# Antibody substitutions against a bacterial putative pterin-4-alpha-carbinolamine dehydratase

The target was a putative pterin-4-alpha-carbinolamine dehydratase from bacteria.

Target sequence: MTRPQIPDTAIPDGWTRDGDAIARRFTFANFSQAWGFMSRVALLAEAADHHPDWRNVWNRVDIRLTTHDAGGLTAKDTDLARAINDLKDDHRT

Starting antibody Fv, numbered sequentially along each chain: VH: EVQLVESGGGLVQPGGSLRLSCAASGFDISAYFLHWVRQAPGKGLEWVAEFLLEKDMTYYADSVKGRFTISADTSKNTAYLQMNSLRAEDTAVYYCAREPGEDPDQPPSQALLYWGQGTLVTVSS VL: DIQMTQSPSSLSASVGDRVTITCRASQSIDTALAWYQQKPGKAPKLLIYSASTLQSGVPSRFSGSRSGTDFTLTISSLQPEDFATYYCQQQYAIHWTFGQGTKVEIK

All structures and binding outcomes here are predictions, with no experimental measurements behind them.

## The loops facing target R24, R25 and R60

Round 1 combined heavy A31F, E50R and D56V with light Y92H. Heavy A31 had no steady partner, heavy E50 formed a salt bridge with target R25, heavy D56 made a backbone hydrogen bond to target R55, and light Y92 lay against target R24 and hydrogen-bonded to it. Predicted binding was greatly reduced, leaving the starting design as the incumbent. No reliable pose emerged. Placing an arginine opposite target R25 was a plausible cause, although the four substitutions could not be separated.

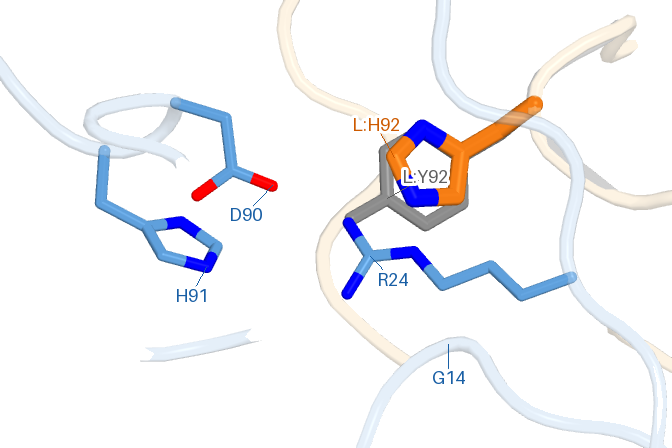
Light Y92H laid onto the earlier pose near target G14 and R24, with the old side chain gray, the new one orange and target residues blue. These views use one predicted model apiece and draw its polar contacts as dashes; the text counts only contacts that most of the models share.

Round 2 brought together heavy Q110G and light Y92F, A93S and W96Y. Heavy Q110 hydrogen-bonded to target R25, T27 and R60, and light Y92 to target R24, while the other two lacked steady contacts. This set reduced predicted binding, and the complex could not be modelled with confidence. Removing an amide and a hydroxyl together may have cost polar contacts, but the other substitutions could also have disturbed CDR-L3.

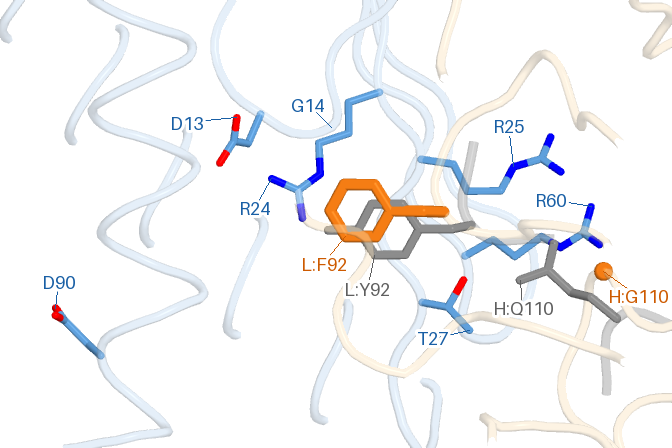
Light Y92F and heavy Q110G, with target R24, R25, T27 and R60.

In round 3, heavy Q110V alone replaced the glutamine that bonded to target R25, T27 and R60. Predicted binding was reduced. There was no trustworthy pose to inspect, but a hydrophobic, beta-branched valine probably suited either these polar surroundings or the loop's backbone poorly.

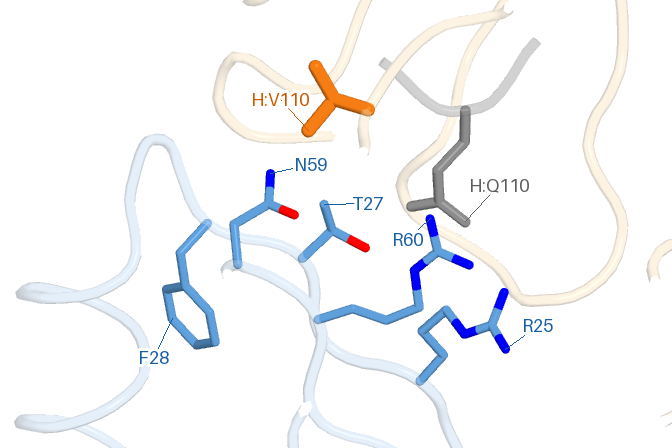
Heavy Q110V beside target R25, T27 and R60.

Round 4 introduced heavy E50W and P108H with light Y92S and I94A. Heavy E50 paired with target R25, heavy P108 rested on target W58 and N59, light Y92 engaged target R24, and light I94 covered target A23, R24 and R25. The result was sharply reduced predicted binding, with no dependable placement of the antibody. Changing a salt bridge and several packing residues at once was presumably too disruptive.

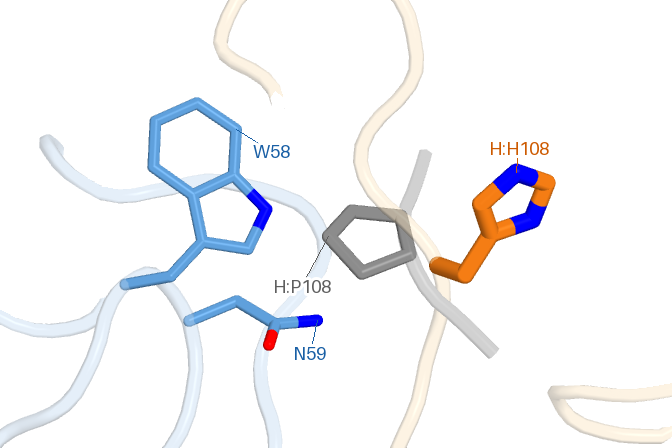
Heavy P108H beside target W58 and N59.

Round 5 tried heavy Q110N, shortening the side chain that reached target R25, T27 and R60. Predicted binding was essentially unchanged, and the substitution was not kept. The asparagine retained only the hydrogen bond to target R60, suggesting that the other two were dispensable and that valine's difficulty had been its shape or chemistry.

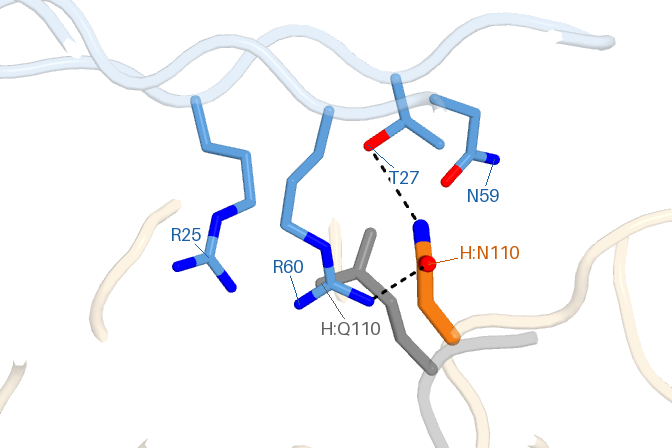
Heavy Q110N with target R25, T27 and R60.

In round 6, heavy P108K replaced the proline lying against target W58 and N59. It left predicted binding about the same, so the incumbent stayed. The lysine only grazed target N59, which implied that the proline's packing contributed little in this pose.

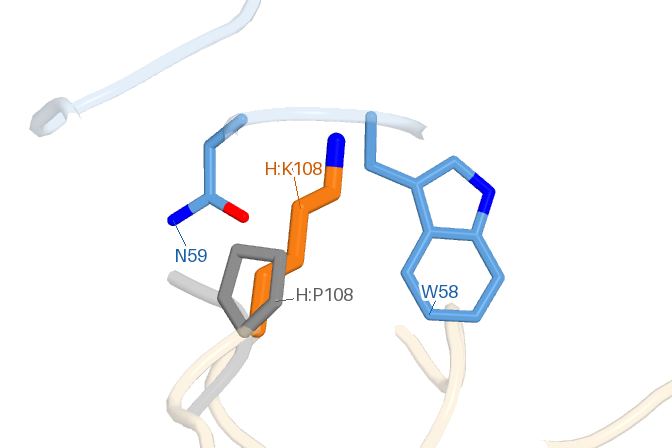
Heavy P108K near target W58 and N59.

## The heavy chain over target R55 to D62

Round 7 made heavy M57W in CDR-H2, where the methionine touched only target R55. Predicted binding improved, and this variant became the incumbent. The tryptophan spread across target R55, V57, R60 and D62, while heavy E50 gained a salt bridge to target R60. The broad indole probably covered more of these strands than methionine could, and an aromatic face is generally a good partner for arginine.

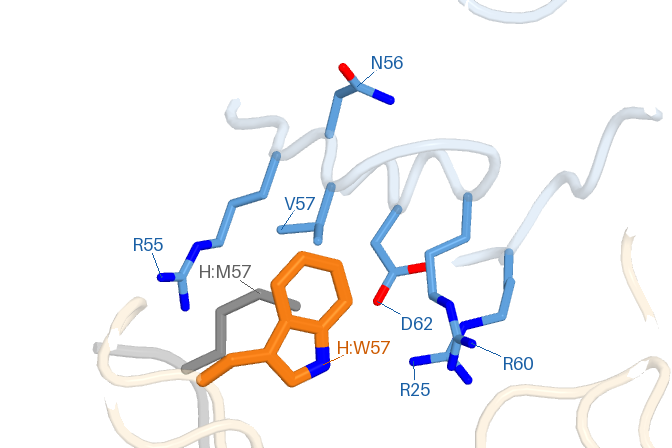
Heavy M57W among target R55, V57, R60 and D62.

Round 8 put heavy Q110G into the new incumbent, where the glutamine hydrogen-bonded to target R25 and T27 and leaned on target R60. There was no appreciable change in predicted binding, and the glycine was not carried forward. It scarcely reached target R60, and the pose shifted. Heavy F33 and L52 left target V57 and picked up target D62 and R55, respectively. Heavy A31 gained a backbone hydrogen bond to target R55, and heavy E50 lost its bridge to target R60. The gains may have offset the losses.

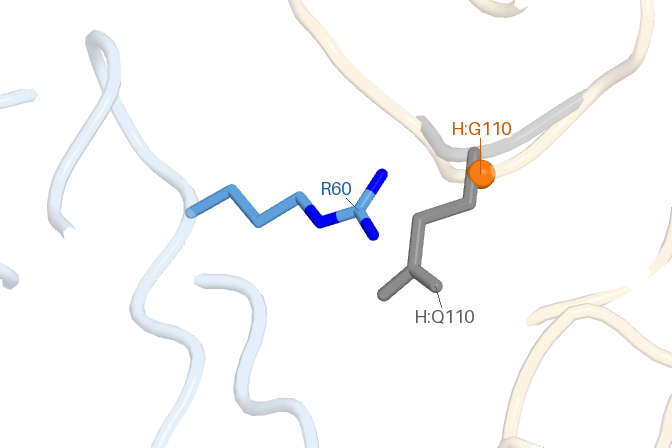
Heavy Q110G near target R60, with the old binder laid onto the new pose.

Round 9 combined heavy F33W, Y59Q, E99F and P107S. Heavy F33 sat against target V57, W58 and R60, heavy Y59 hydrogen-bonded to target D62, heavy E99 formed a salt bridge with target R60, and heavy P107 had no steady partner. Predicted binding was greatly reduced, and the pose became uncertain. Losing an acid while adding aromatic bulk around target R60 was a likely problem, though no substitution was isolated.

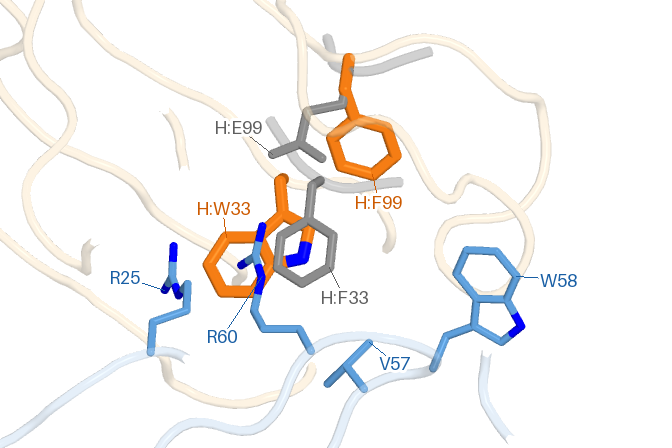
Heavy F33W and E99F with target R25, V57, W58 and R60.

In round 10, heavy Y59N removed the ring and hydroxyl that engaged target D62. Predicted binding held roughly level, and the incumbent remained. The asparagine merely brushed target R25, and heavy K55 lost its backbone hydrogen bond to target R55. Neither that bond nor the tyrosine's contacts seemed essential in this design.

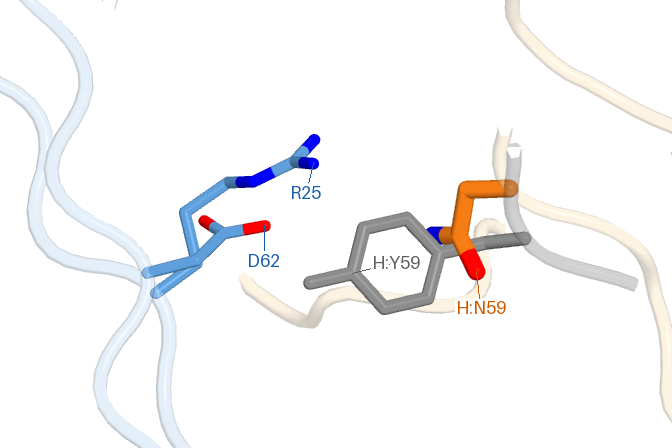
Heavy Y59N near target R25 and D62.

Round 11 joined heavy D105G, Q106Y and Q110G to light Y92F. The first two positions had no steady contacts, heavy Q110 met target R25, T27 and R60, and light Y92 hydrogen-bonded to target R24. The combination left predicted binding effectively unchanged and was set aside. Each new residue made only a glancing contact: heavy G105 and Y106 with target W58, heavy G110 with target R60, and light F92 with target R25. The pose shifted with the same exchanges as in round 8, pointing to the shared glycine as the cause of the movement.

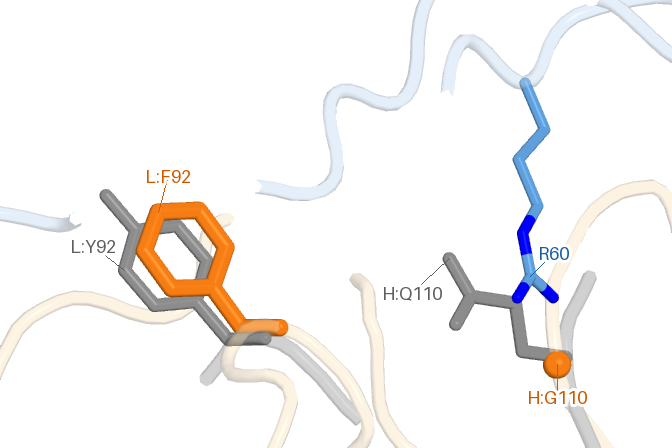
Heavy Q110G and light Y92F with target R60, the old binder laid onto the new pose.

Round 12 tested heavy E50R alone, reversing the charge of a glutamate that bridged target R25 and R60. Predicted binding was severely reduced, and no convincing pose was found. An arginine facing two target arginines would be expected to replace attraction with repulsion, besides needing more room. This substitution might therefore have been enough to explain round 1.

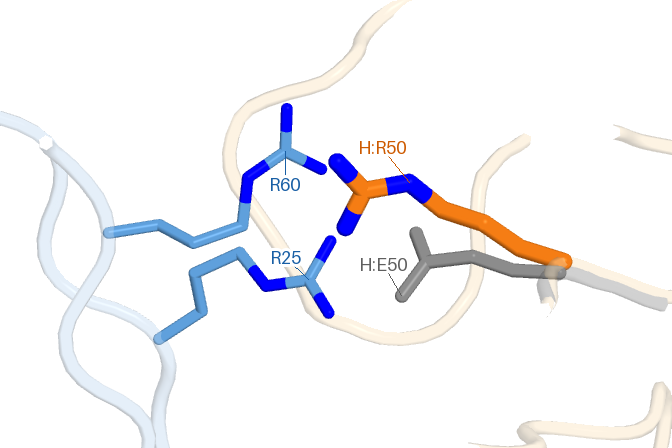
Heavy E50R laid onto the earlier pose beside target R25 and R60.

## The CDR-H3 tip and surrounding loops

Round 13 made heavy D105F at a CDR-H3 position without a steady target contact. Predicted binding stayed about where it was, and the aspartate was retained. The phenylalanine found no partner either, so its added hydrophobic surface apparently went unused.

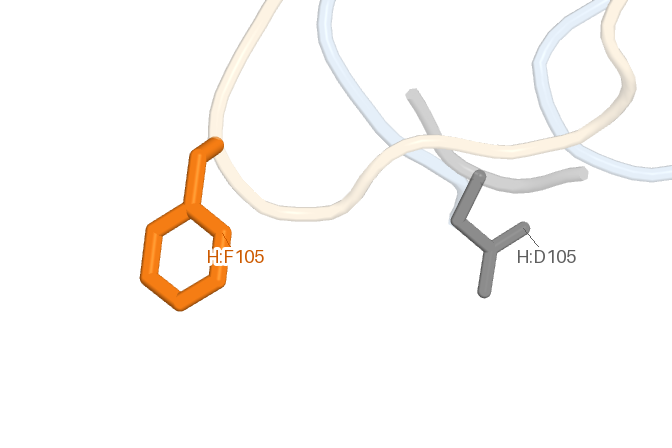
Heavy D105F, with the old binder laid onto the new pose and no target residue close enough to draw.

Round 14 combined heavy L52G, E102P and D103R with light D30E. Heavy L52 rested on target V57 and W58, while the other three had no steady contacts. Predicted binding was greatly improved, and all four substitutions joined heavy M57W in the incumbent.

In a shifted pose, heavy G52 made a backbone hydrogen bond to target R55, heavy P102 settled against target V57 and R60, and light E30 formed a salt bridge with target K88. Heavy R103 only skimmed target W58. Elsewhere, heavy F33 traded target V57 for target R25, heavy L53 reached target V57, and heavy W57 extended to target D53. The heavy E50 bridge to target R60 and the heavy K55 bond to target R55 were lost.

Removing the leucine may have let CDR-H2 approach the target strand, the proline may have stiffened CDR-H3 while offering a packing surface, and the longer acid may have helped reach the lysine. Because they arrived together, none could be credited individually.

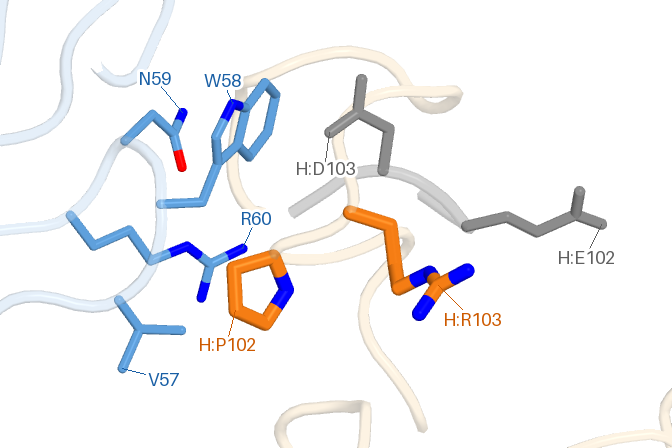
Heavy E102P and D103R with target V57, W58, N59 and R60, the old binder laid onto the new pose.

## CDR-L3 on the target strand and CDR-H3 at the turn

In round 15, light I94F replaced the isoleucine lying across target A23, R24 and R25. It greatly reduced predicted binding. The phenylalanine kept target A23 and R25 but lost target R24. Although heavy P102 gained target W58, heavy F33, G52 and W57 lost their respective contacts with target R25, R55 and D53. The ring probably fitted the strand less well and disturbed the seating of the heavy chain too.

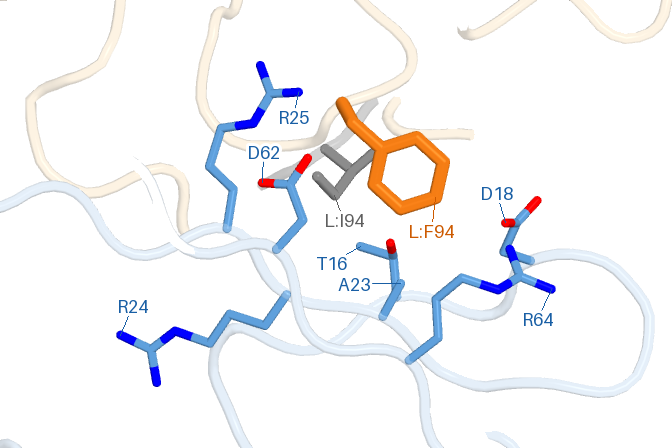
Light I94F beside target A23, R24 and R25.

Round 16 revisited heavy P108K, with the proline now making a backbone hydrogen bond to target N59. This time predicted binding was reduced. The lysine made only marginal contact with target A29 and N59. Heavy P102 slid from target V57 and R60 to target W58, heavy F33 moved from target R25 to target V57, and heavy Y59 gained a hydrogen bond to target D62. The proline, dispensable in round 6, seemed to support the loop arrangement of the newer pose.

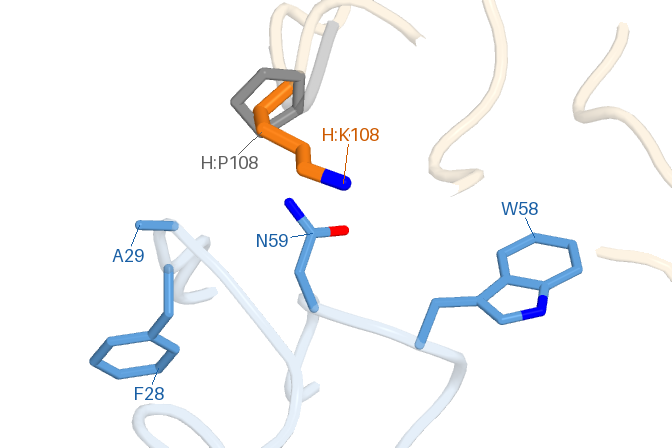
Heavy P108K with target F28, A29, W58 and N59.

Round 17 introduced heavy F33M, E99P and P104A with light I94L. Heavy F33 touched target R25, heavy E99 paired with target R60, heavy P104 lay on target W58, and light I94 spanned target A23 to R25. Predicted binding was sharply reduced. Heavy M33 made only faint contacts, heavy P99 and A104 had no steady ones, and light L94 missed target R24. Heavy G52 lost its bond to target R55, and heavy P102 again exchanged target V57 and R60 for target W58. The missing salt bridge and looser packing probably both contributed.

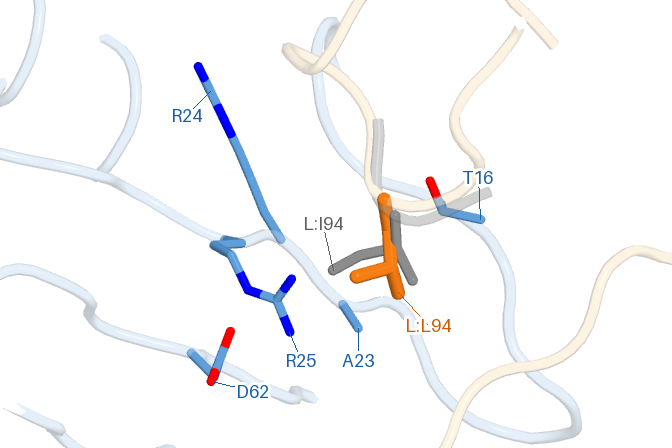
Light I94L near target A23, R24 and R25.

Round 18 made heavy S109N, where the serine only just reached target R60. Predicted binding was greatly reduced. The asparagine had no steady partner, heavy F33 lost target R25, and heavy P102 lost target V57 and R60. The serine's own contact did not explain so large an effect; a small residue may have been needed to preserve the loop's shape.

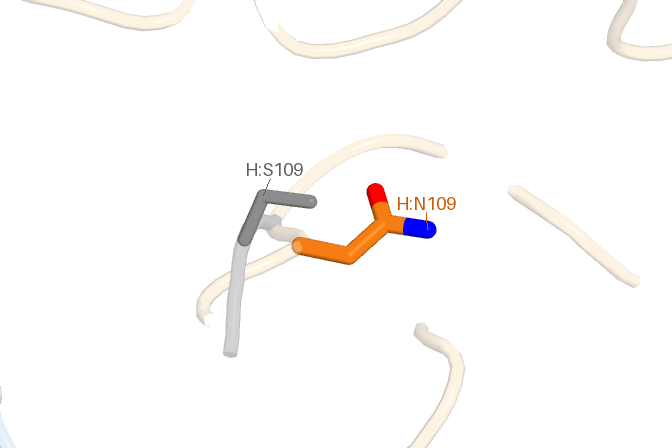
Heavy S109N, with the old binder laid onto the new pose and no target residue within drawing distance.

## The whole interface

The best design came from round 14 and carried heavy L52G, M57W, E102P and D103R with light D30E. Its predicted binding was greatly improved over the start, and its interface was modelled with moderate confidence.

Final design: VH: EVQLVESGGGLVQPGGSLRLSCAASGFDISAYFLHWVRQAPGKGLEWVAEFGLEKDWTYYADSVKGRFTISADTSKNTAYLQMNSLRAEDTAVYYCAREPGPRPDQPPSQALLYWGQGTLVTVSS VL: DIQMTQSPSSLSASVGDRVTITCRASQSIETALAWYQQKPGKAPKLLIYSASTLQSGVPSRFSGSRSGTDFTLTISSLQPEDFATYYCQQQYAIHWTFGQGTKVEIK

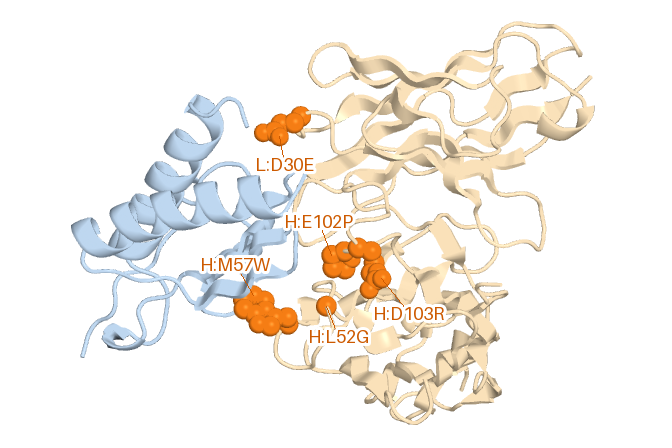
The final complex, with the target pale blue, the binder pale orange and side chains that differ from the start as orange spheres.

The predictions favored acids opposite the target's basic residues, most clearly heavy E50 at target R25. Heavy E99 at target R60 and light E30 at target K88 fitted that pattern, though both were changed only in combinations. The predictions also favored a broad aromatic at heavy 57, covering the strands around target R55 and D62, and isoleucine at light 94 against target A23 to R25. Small or conformationally restricted residues suited the heavy loops: glycine at 52 and proline at 102 as part of one combination, supported by proline at 108 and serine at 109.

The substitutions to avoid were arginine at heavy 50, valine at heavy 110 and, in the final pose, phenylalanine at light 94, lysine at heavy 108 and asparagine at heavy 109. Heavy 59, 105 and 110 tolerated some changes in earlier designs, but heavy 108 showed that such tolerance could disappear once the pose moved.